# Shaping a minibinder against a Methanotorris DUF473 protein

The target is a DUF473 domain-containing protein from Methanotorris: MRIIALAGISPHALSELIKNHIKTLNLKSADNLLALKSVDVGDFVFITSVVKDDIIPGTEGIIGRIRKISIIHQKTPPEVSEERECVVGKVQIEMIGFGTCVDIAEMEVLSPLILDVVMKSIY

The starting binder has 68 residues: SAEEFEELYEIIQQYKNGELSKEEFKEKLRELRERLERILAELSPEYPEERELISSMIAFIDSILENV

The predicted pose of the binder on its target:
């Protein structure tokens, strides 16, 4: 199956997703925020702690389904004379199972990372 | 840095849509990168999430400039 990857996700967040079968991830990198603009509620995603440039065939991860998406603008604390807004992508993921990357389907620098994955187990 | 992220997204869409030449695209990215470096240099260490986003945008721009 061809699905978008969310890379570099903390091992702690992955452990909680595995334990609870559902978790809201906070995405703060430009790569993951741009990927989030390319998905919708109901889509499958491949979630891994492996960073984008290190993903190769054989990389293992979690296959999840998107339940909720929001992009939140957060104000910096008022210690600065002018407030700035930061961007956080929040995505609620339902764990579907474990999967393995079998090929890199799209590897364009300006596009989300798209993988061919096979599902290993269903929860 | 929400403004800079949306600007990065818009620049990428303009290039993909054929509205910018390769040279215009790279020039806009260099200008944005320069602005991000200035913001990062002025940003208090107490804002690690904003620093992380800015740093990731700079790294992403560098990857584009190297490969496009």
């Amino acid at each position: 199956m061809r699905i978008i990857a969310l890379a570099g996700i903390s091992p702690h967040a992955l452990s909680e997703l595995i334990k609870n079968h559902i978790k809201t991830l906070n995405l703060k990198s430009a790569d993951n925020l741009l990927a989030l603009k390319s998905v919708d509620v109901g889509d499958f995603v491949f979630i891994t702690s492996v960073v984008k440039d290190d993903i190769i065939p054989g990389t293992e991860g979690i296959i999840g389904r998107i339940r909720k998406i929001s992009i939140i603008h957060q104000k910096t604390p008022p210690e600065v004379s002018e407030e700035r807004e930061c961007v956080v992508g929040k995505v609620q993921i339902e764990m579907i199972g474990f999967g393995t990357c079998v090929d890199i389907a799209e590897m364009e620098v300006l596009s989300p990372l798209i993988l061919d994955v096979v599902m290993k187990s269903i929860y | 840095s929400a403004e800079e992220f949306e600007e990065l997204y818009e620049i990428i869409q303009q290039y993909k849509n054929g509205e910018l030449s390769k040279e215009e695209f790279k020039e806009k990215l260099r200008e944005l990168r320069e602005r991000l470096e200035r913001i990062l240099a002025e940003l208090s260490p107490e804002y690690p999430e904003e620093r992380e986003l800015i740093s990731s945008m700079i790294a992403f721009i560098d990857s584009i400039l190297e490969n496009v």

The target site combines a helical face (Ala30, Leu33, Leu34, Lys37), strands bearing His73 and Glu85 to Val87, and loops around Lys28, Thr76 to Arg84, and Val109 to Pro112.

Nothing here is measured: structures and binding outcomes alike are computed predictions. Each trial makes substitutions in the best binder so far, called the reference.

## Trial 1

Is predicted binding weaker or stronger with p.Tyr9Ser/p.Leu53Ser/p.Ser63Met? Weaker, so the starting design remains the reference. The binder's first helix loses a ring, while its third trades polar and nonpolar side chains. Neither design can be placed reliably on the target, so contacts offer no explanation.

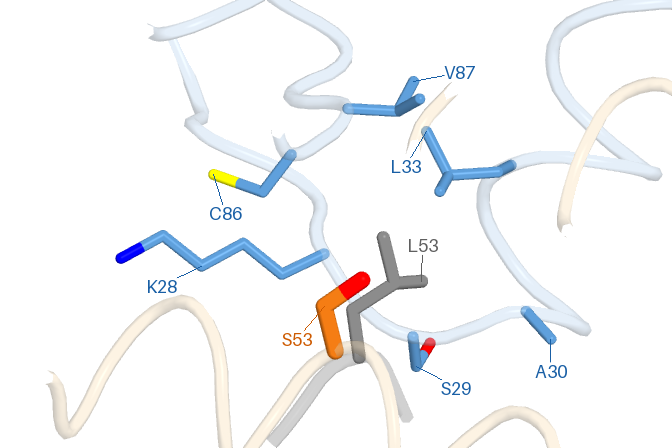
Binder p.Leu53Ser is shown with the old side chain gray, the new one orange, and target residues, including Lys28 and Val87, blue. Here and below, any dashes link polar atoms that lie close in one sampled model; the discussion ignores those that don't recur across predictions.

## Trial 2

Would we expect p.Leu53Gln to bind less well than the reference? No, we expect better binding, and it becomes the reference. The binder, previously without a dependable position, now settles on the target. From helix 3, Gln53 hydrogen-bonds to the backbone of target Lys28 and Val87 and rests against Cys86 and Val87. Leucine's side chain cannot form such bonds, so the amide probably acts as an anchor.

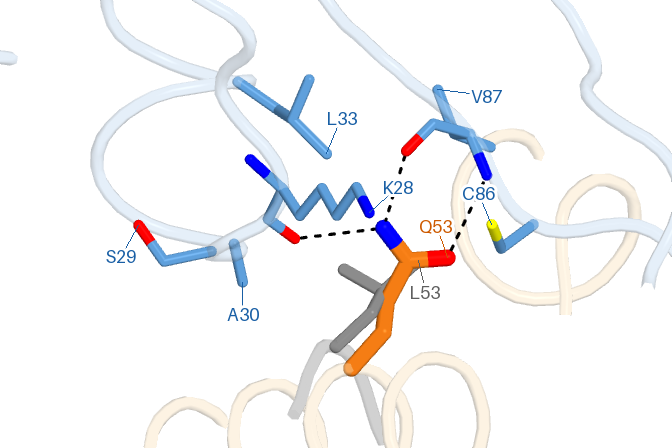
Binder p.Leu53Gln appears with target Lys28, Cys86 and Val87.

## Trial 3

Does p.Ile12Tyr/p.Glu46Thr/p.Tyr47Ser disrupt the modelled association? Yes, and the reference stays. Binder Ile12 in helix 1 ordinarily touches target Leu110, and the binder's loop residue Tyr47 meets target Thr76 and Val80; binder Glu46 has no lasting partner. The variant's placement is uncertain, perhaps through crowding at position 12 or lost loop packing.

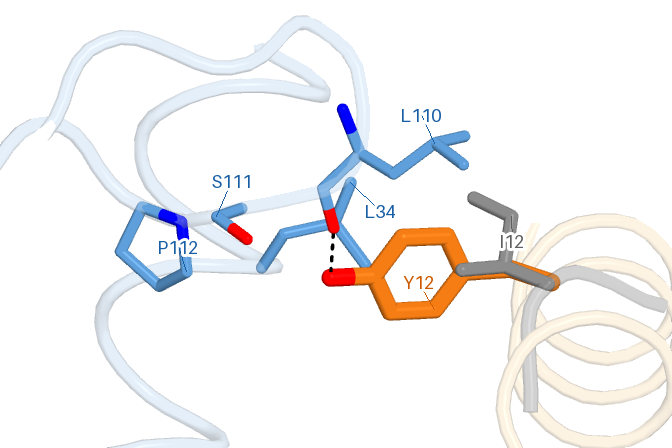
Binder p.Ile12Tyr is drawn beside target Leu34 and Leu110.

## Trial 4

Weaker or stronger: the binder with p.Glu49Asp? Neither, by prediction, so it is not kept. Both acids reach from helix 3 to form a salt bridge with target Lys28, suggesting some freedom in side-chain length.

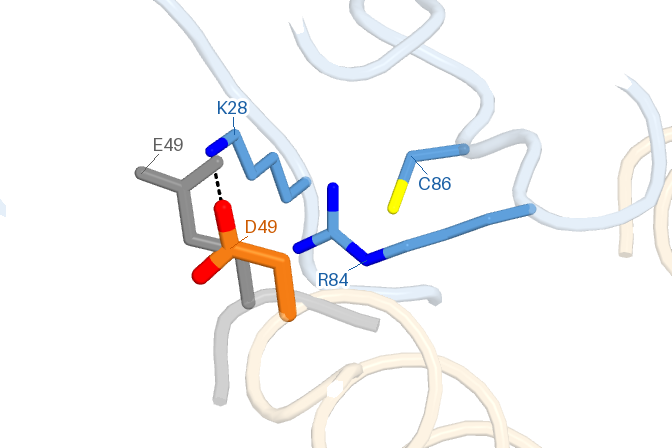
Binder p.Glu49Asp appears with target Lys28, Arg84 and Cys86.

## Trial 5

Should we anticipate poorer binding from p.Tyr9Phe/p.Tyr47Asp/p.Gln53Leu? Yes, far poorer binding is predicted, with no clear placement. Removing the binder's Gln53 amide undoes the earlier gain, a likely cause. Yet binder Tyr9, against target Leu34 and Lys37, also loses its hydroxyl, and the packing ring at 47 becomes an acid.

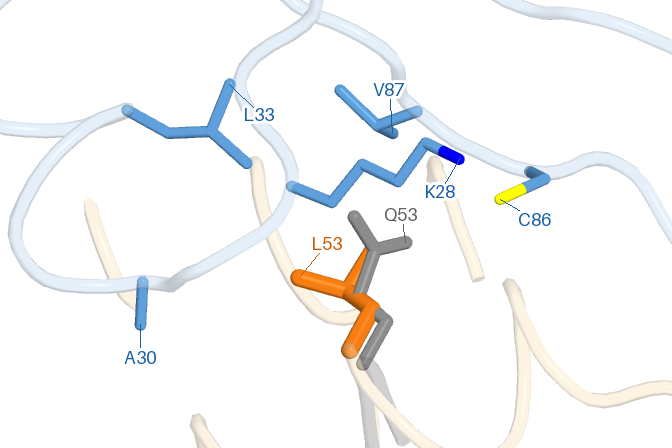
Binder p.Gln53Leu is shown near target Lys28, Cys86 and Val87.

## Trial 6

Does p.Ile64Met disturb association? No, predicted association is about the same, and the reference stands. Methionine, flexible and nonpolar, takes over isoleucine's packing from helix 3 onto target Val109 and Leu110. Added contacts, from binder Ile12 to target Leu34 and binder Val68 to target Leu110, bring no evident benefit.

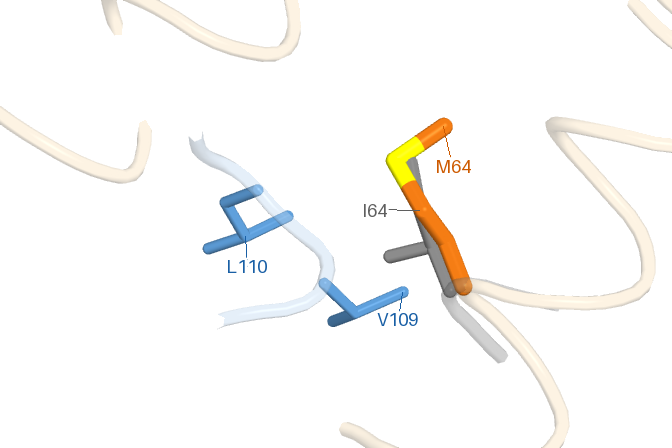
Binder p.Ile64Met appears with target Val109 and Leu110.

## Trial 7

Is the binder with p.Phe5Tyr/p.Tyr9Phe/p.Tyr15Trp weaker or stronger? Far weaker, the prediction says. In the reference, these helix 1 rings cover the target: Phe5 on Leu33, Leu34 and Val87, Tyr9 on Leu34 and Lys37, and Tyr15 on Leu110. The variant finds no convincing fit. A buried hydroxyl at 5 or extra bulk at 15 could be responsible, but neither is tested alone.

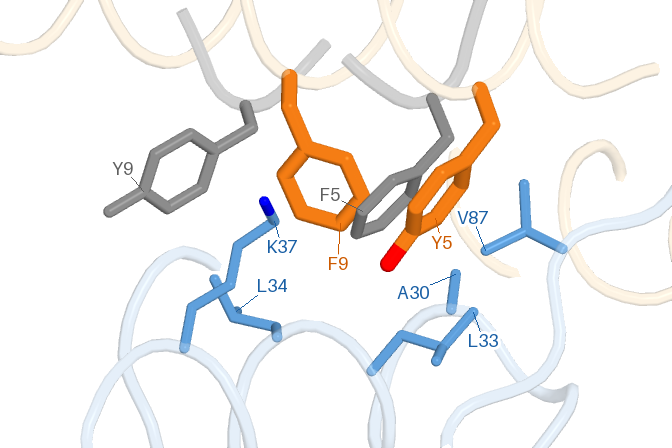
Binder p.Phe5Tyr/p.Tyr9Phe is drawn with target Leu33, Leu34, Lys37 and Val87.

## Trial 8

Would you expect p.Ser63Tyr to bind less well? No, comparable binding is expected, and serine stays. The helix 3 serine only grazes target Val109, whereas tyrosine lies against it, joined by binder Val68. Binder Phe60 meanwhile leaves target Asp31, possibly offsetting the gain.

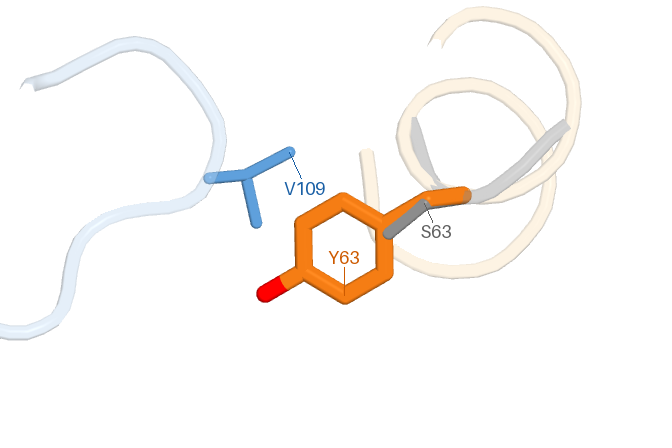
Binder p.Ser63Tyr is shown beside target Val109.

## Trial 9

Does p.Glu46Met/p.Glu49Lys/p.Gln53His disrupt association? Yes, severely in the prediction, leaving no trustworthy arrangement. Binder position 46 has no regular contact to lose, but lysine at 49 replaces the acid paired with target Lys28 and may repel it. Histidine may also fail to reproduce glutamine's bonds to the target backbone.

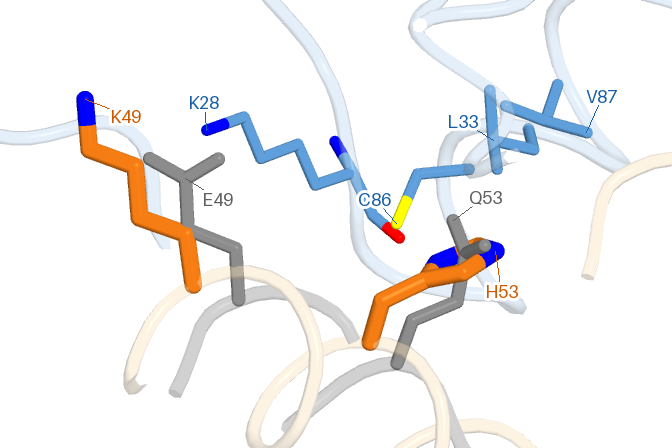
Binder p.Glu49Lys/p.Gln53His appears with target Lys28, Cys86 and Val87.

## Trial 10

Weaker or stronger with p.Ser1Asn/p.Ile39Val? Neither, as computed, so both are dropped. Binder Asn1 keeps serine's backbone bond to target Glu85. Target Arg84 gains a hydrogen bond from Asn1, a salt bridge from binder Glu4 and closer packing from position 39 in helix 2. Perhaps in exchange, binder Ala2 loses its bond to target Glu85, and binder Phe5 leaves target Val87.

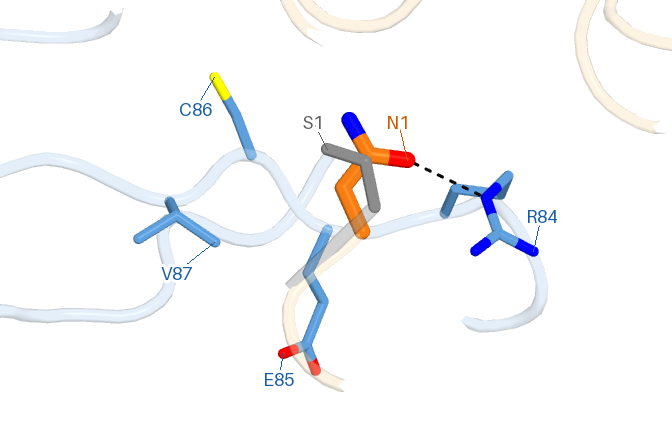
Binder p.Ser1Asn is drawn near target Arg84 and Glu85.

## Trial 11

Would one anticipate weaker binding from p.Ile64Tyr? No, stronger binding is predicted, making this the reference. Tyrosine retains isoleucine's contacts with target Val109 and Leu110. Binder Ile12 reaches target Leu34, and binder Phe60 shifts from target Ala30 and Asp31 to Leu110. Since methionine meets the same partners without benefit, a broad ring may cover this loop better.

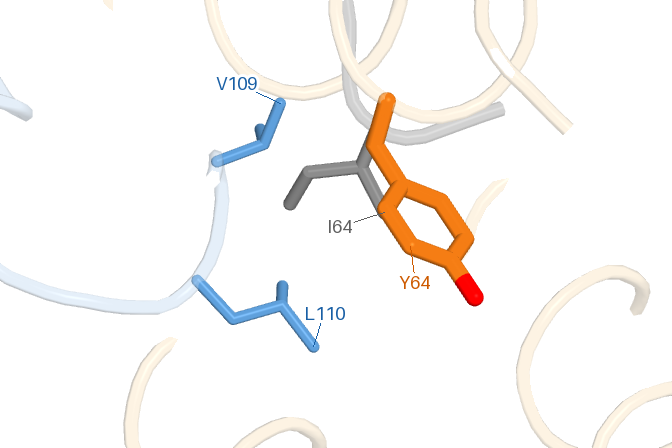
Binder p.Ile64Tyr appears with target Val109 and Leu110.

## Trial 12

Does p.Tyr9Asp/p.Glu49Lys/p.Gln53Val impair the modelled association? Yes, greatly, and the binder's position becomes unclear. It gives up the ring against target Lys37, the acid facing Lys28 and the amide bonded to the target backbone. Any of these losses could contribute.

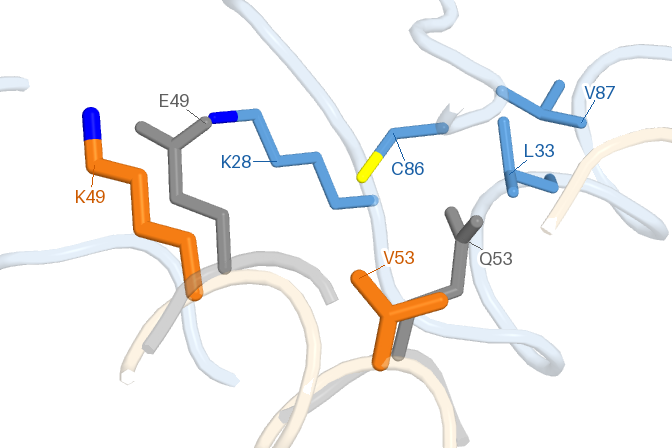
Binder p.Glu49Lys/p.Gln53Val is overlaid on the earlier design's pose, with target Lys28 and Val87.

## Trial 13

Is binding weaker or stronger with p.Tyr47Val/p.Phe60Val? Far stronger by prediction, and both enter the reference. In the binder's loop, Val47 keeps target Val80 but releases Thr76 and Arg84. In helix 3, position 60 moves from target Leu34, Val109 and Leu110 to Ala30 and Asp31.

Binder Met57 now reaches target Ala30 and binder Asn67 meets target Val109, although binder Lys16 loses its bond to the target's Leu110 backbone. Smaller side chains may let helix 3 seat more closely, but neither substitution can be credited separately.

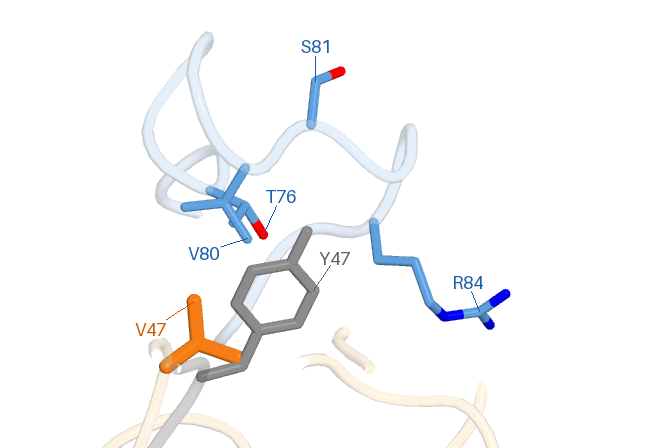
Binder p.Tyr47Val is shown with target Thr76, Val80 and Arg84.

## Trial 14

Should p.Ile12Phe/p.Lys16Arg/p.Ser56Gly bind less well than the reference? Yes, far weaker binding is expected, without a settled placement. In the reference, binder Ile12 touches target Leu34, while binder Lys16 and Ser56 bond to the target backbone at Ser111 and Ala30, respectively. Glycine removes the hydroxyl and may loosen helix 3; the larger residues may crowd the interface.

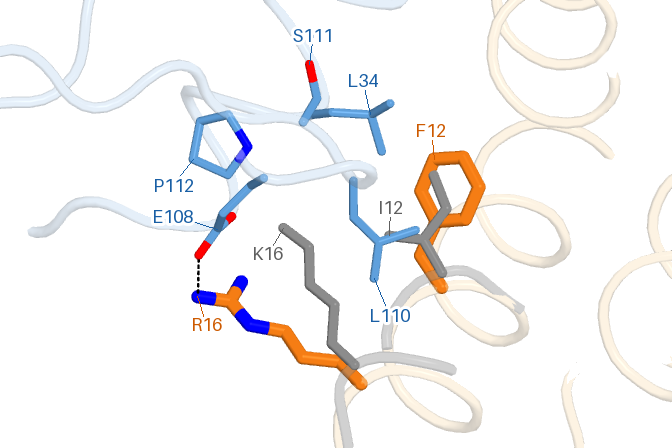
Binder p.Ile12Phe/p.Lys16Arg appears with target Leu34, Leu110 and Ser111.

## Trial 15

Does p.Gln53Ser disrupt association? Yes, predicted binding falls sharply. Glutamine bonds to the backbone of target Lys28 and Val87, whereas serine merely brushes Lys28. This isolated substitution suggests that polarity is insufficient without reach.

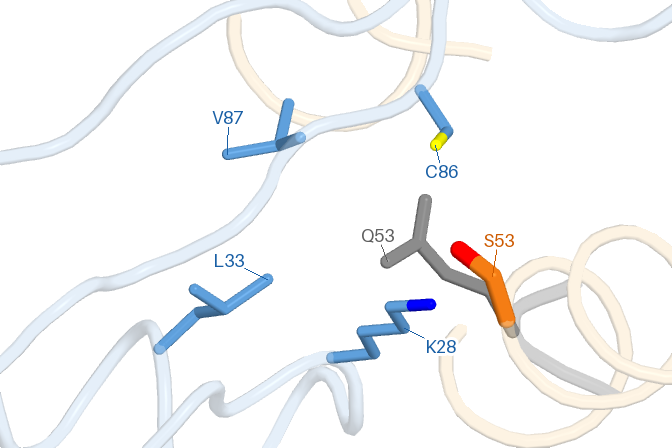
Binder p.Gln53Ser is drawn near target Lys28 and Val87.

## Trial 16

Weaker or stronger: the binder with p.Glu6Tyr/p.Glu50Trp/p.Glu66Lys? Stronger, as modelled, and all three join the reference. In helix 3, Glu50's hydrogen bond to target Thr76 gives way to a tryptophan lying along target Gln74 to Pro77, Arg84 and Cys86, with bonds to the Gln74 and Arg84 backbone.

In helix 1, position 6 trades a salt bridge with target Lys37 for a hydrogen bond to His73 and packing against His73 and Val87. Binder position 66 remains unengaged. The added aromatic surface plausibly outweighs losses at the binder's N-terminus, though individual contributions are unresolved.

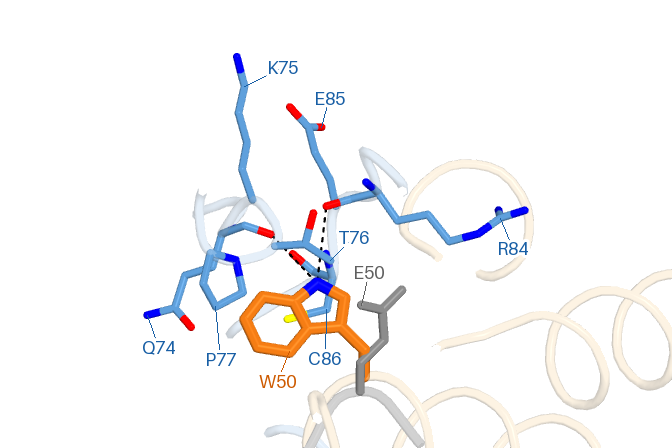
Binder p.Glu50Trp appears with target Gln74 to Pro77, Arg84 and Cys86.

## Trial 17

Would we expect poorer binding from p.Tyr9Ile/p.Lys16Trp/p.Gln53Lys? Yes, far poorer binding is predicted, and no reliable fit emerges. The binder loses its ring against target Leu34 and Lys37, and gains bulk where it only skims Ser111 and Pro112. Replacing the Gln53 amide is a likely cause, since lysine's side chain cannot accept hydrogen bonds.

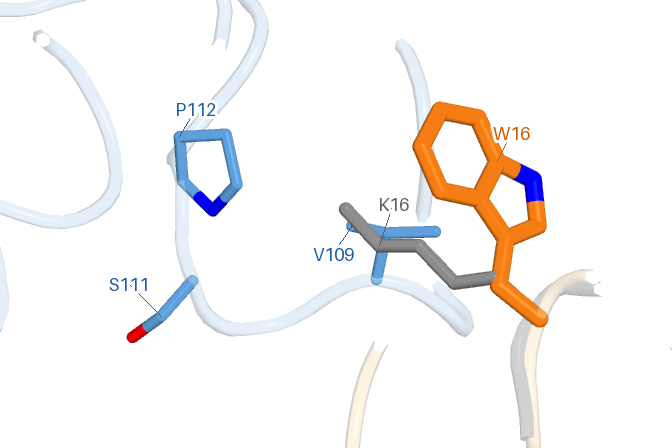
Binder p.Lys16Trp is overlaid on the earlier design's pose, with target Val109, Ser111 and Pro112.

## What does this target want?

The best design carries p.Glu6Tyr/p.Tyr47Val/p.Glu50Trp/p.Leu53Gln/p.Phe60Val/p.Ile64Tyr/p.Glu66Lys: SAEEFYELYEIIQQYKNGELSKEEFKEKLRELRERLERILAELSPEVPEWREQISSMIAVIDSYLKNV

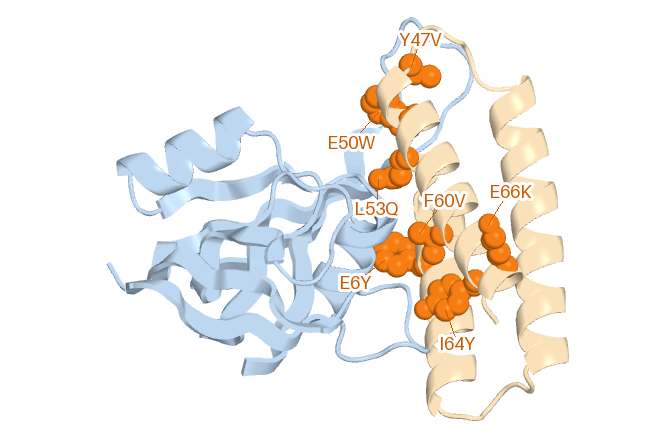
The final complex shows the target in pale blue, the binder in pale orange, and side chains changed from the start as orange spheres.

This design is predicted to bind far better than the start, with a confidently modelled interface. The predictions most clearly favor glutamine at binder position 53, reaching the target backbone at Lys28 and Val87. They also favor tyrosine at 64 against target Leu110, and accept either acid at 49 opposite Lys28.

Less directly, grouped substitutions favor valines at binder positions 47 and 60, tryptophan at 50 and tyrosine at 6. They support retaining binder Phe5, Tyr9 and Ile12 around target Leu34, and binder Ser56 beside target Ala30. The predictions discourage replacing Gln53 and, more tentatively, placing a positive charge at 49 or a large ring at 12.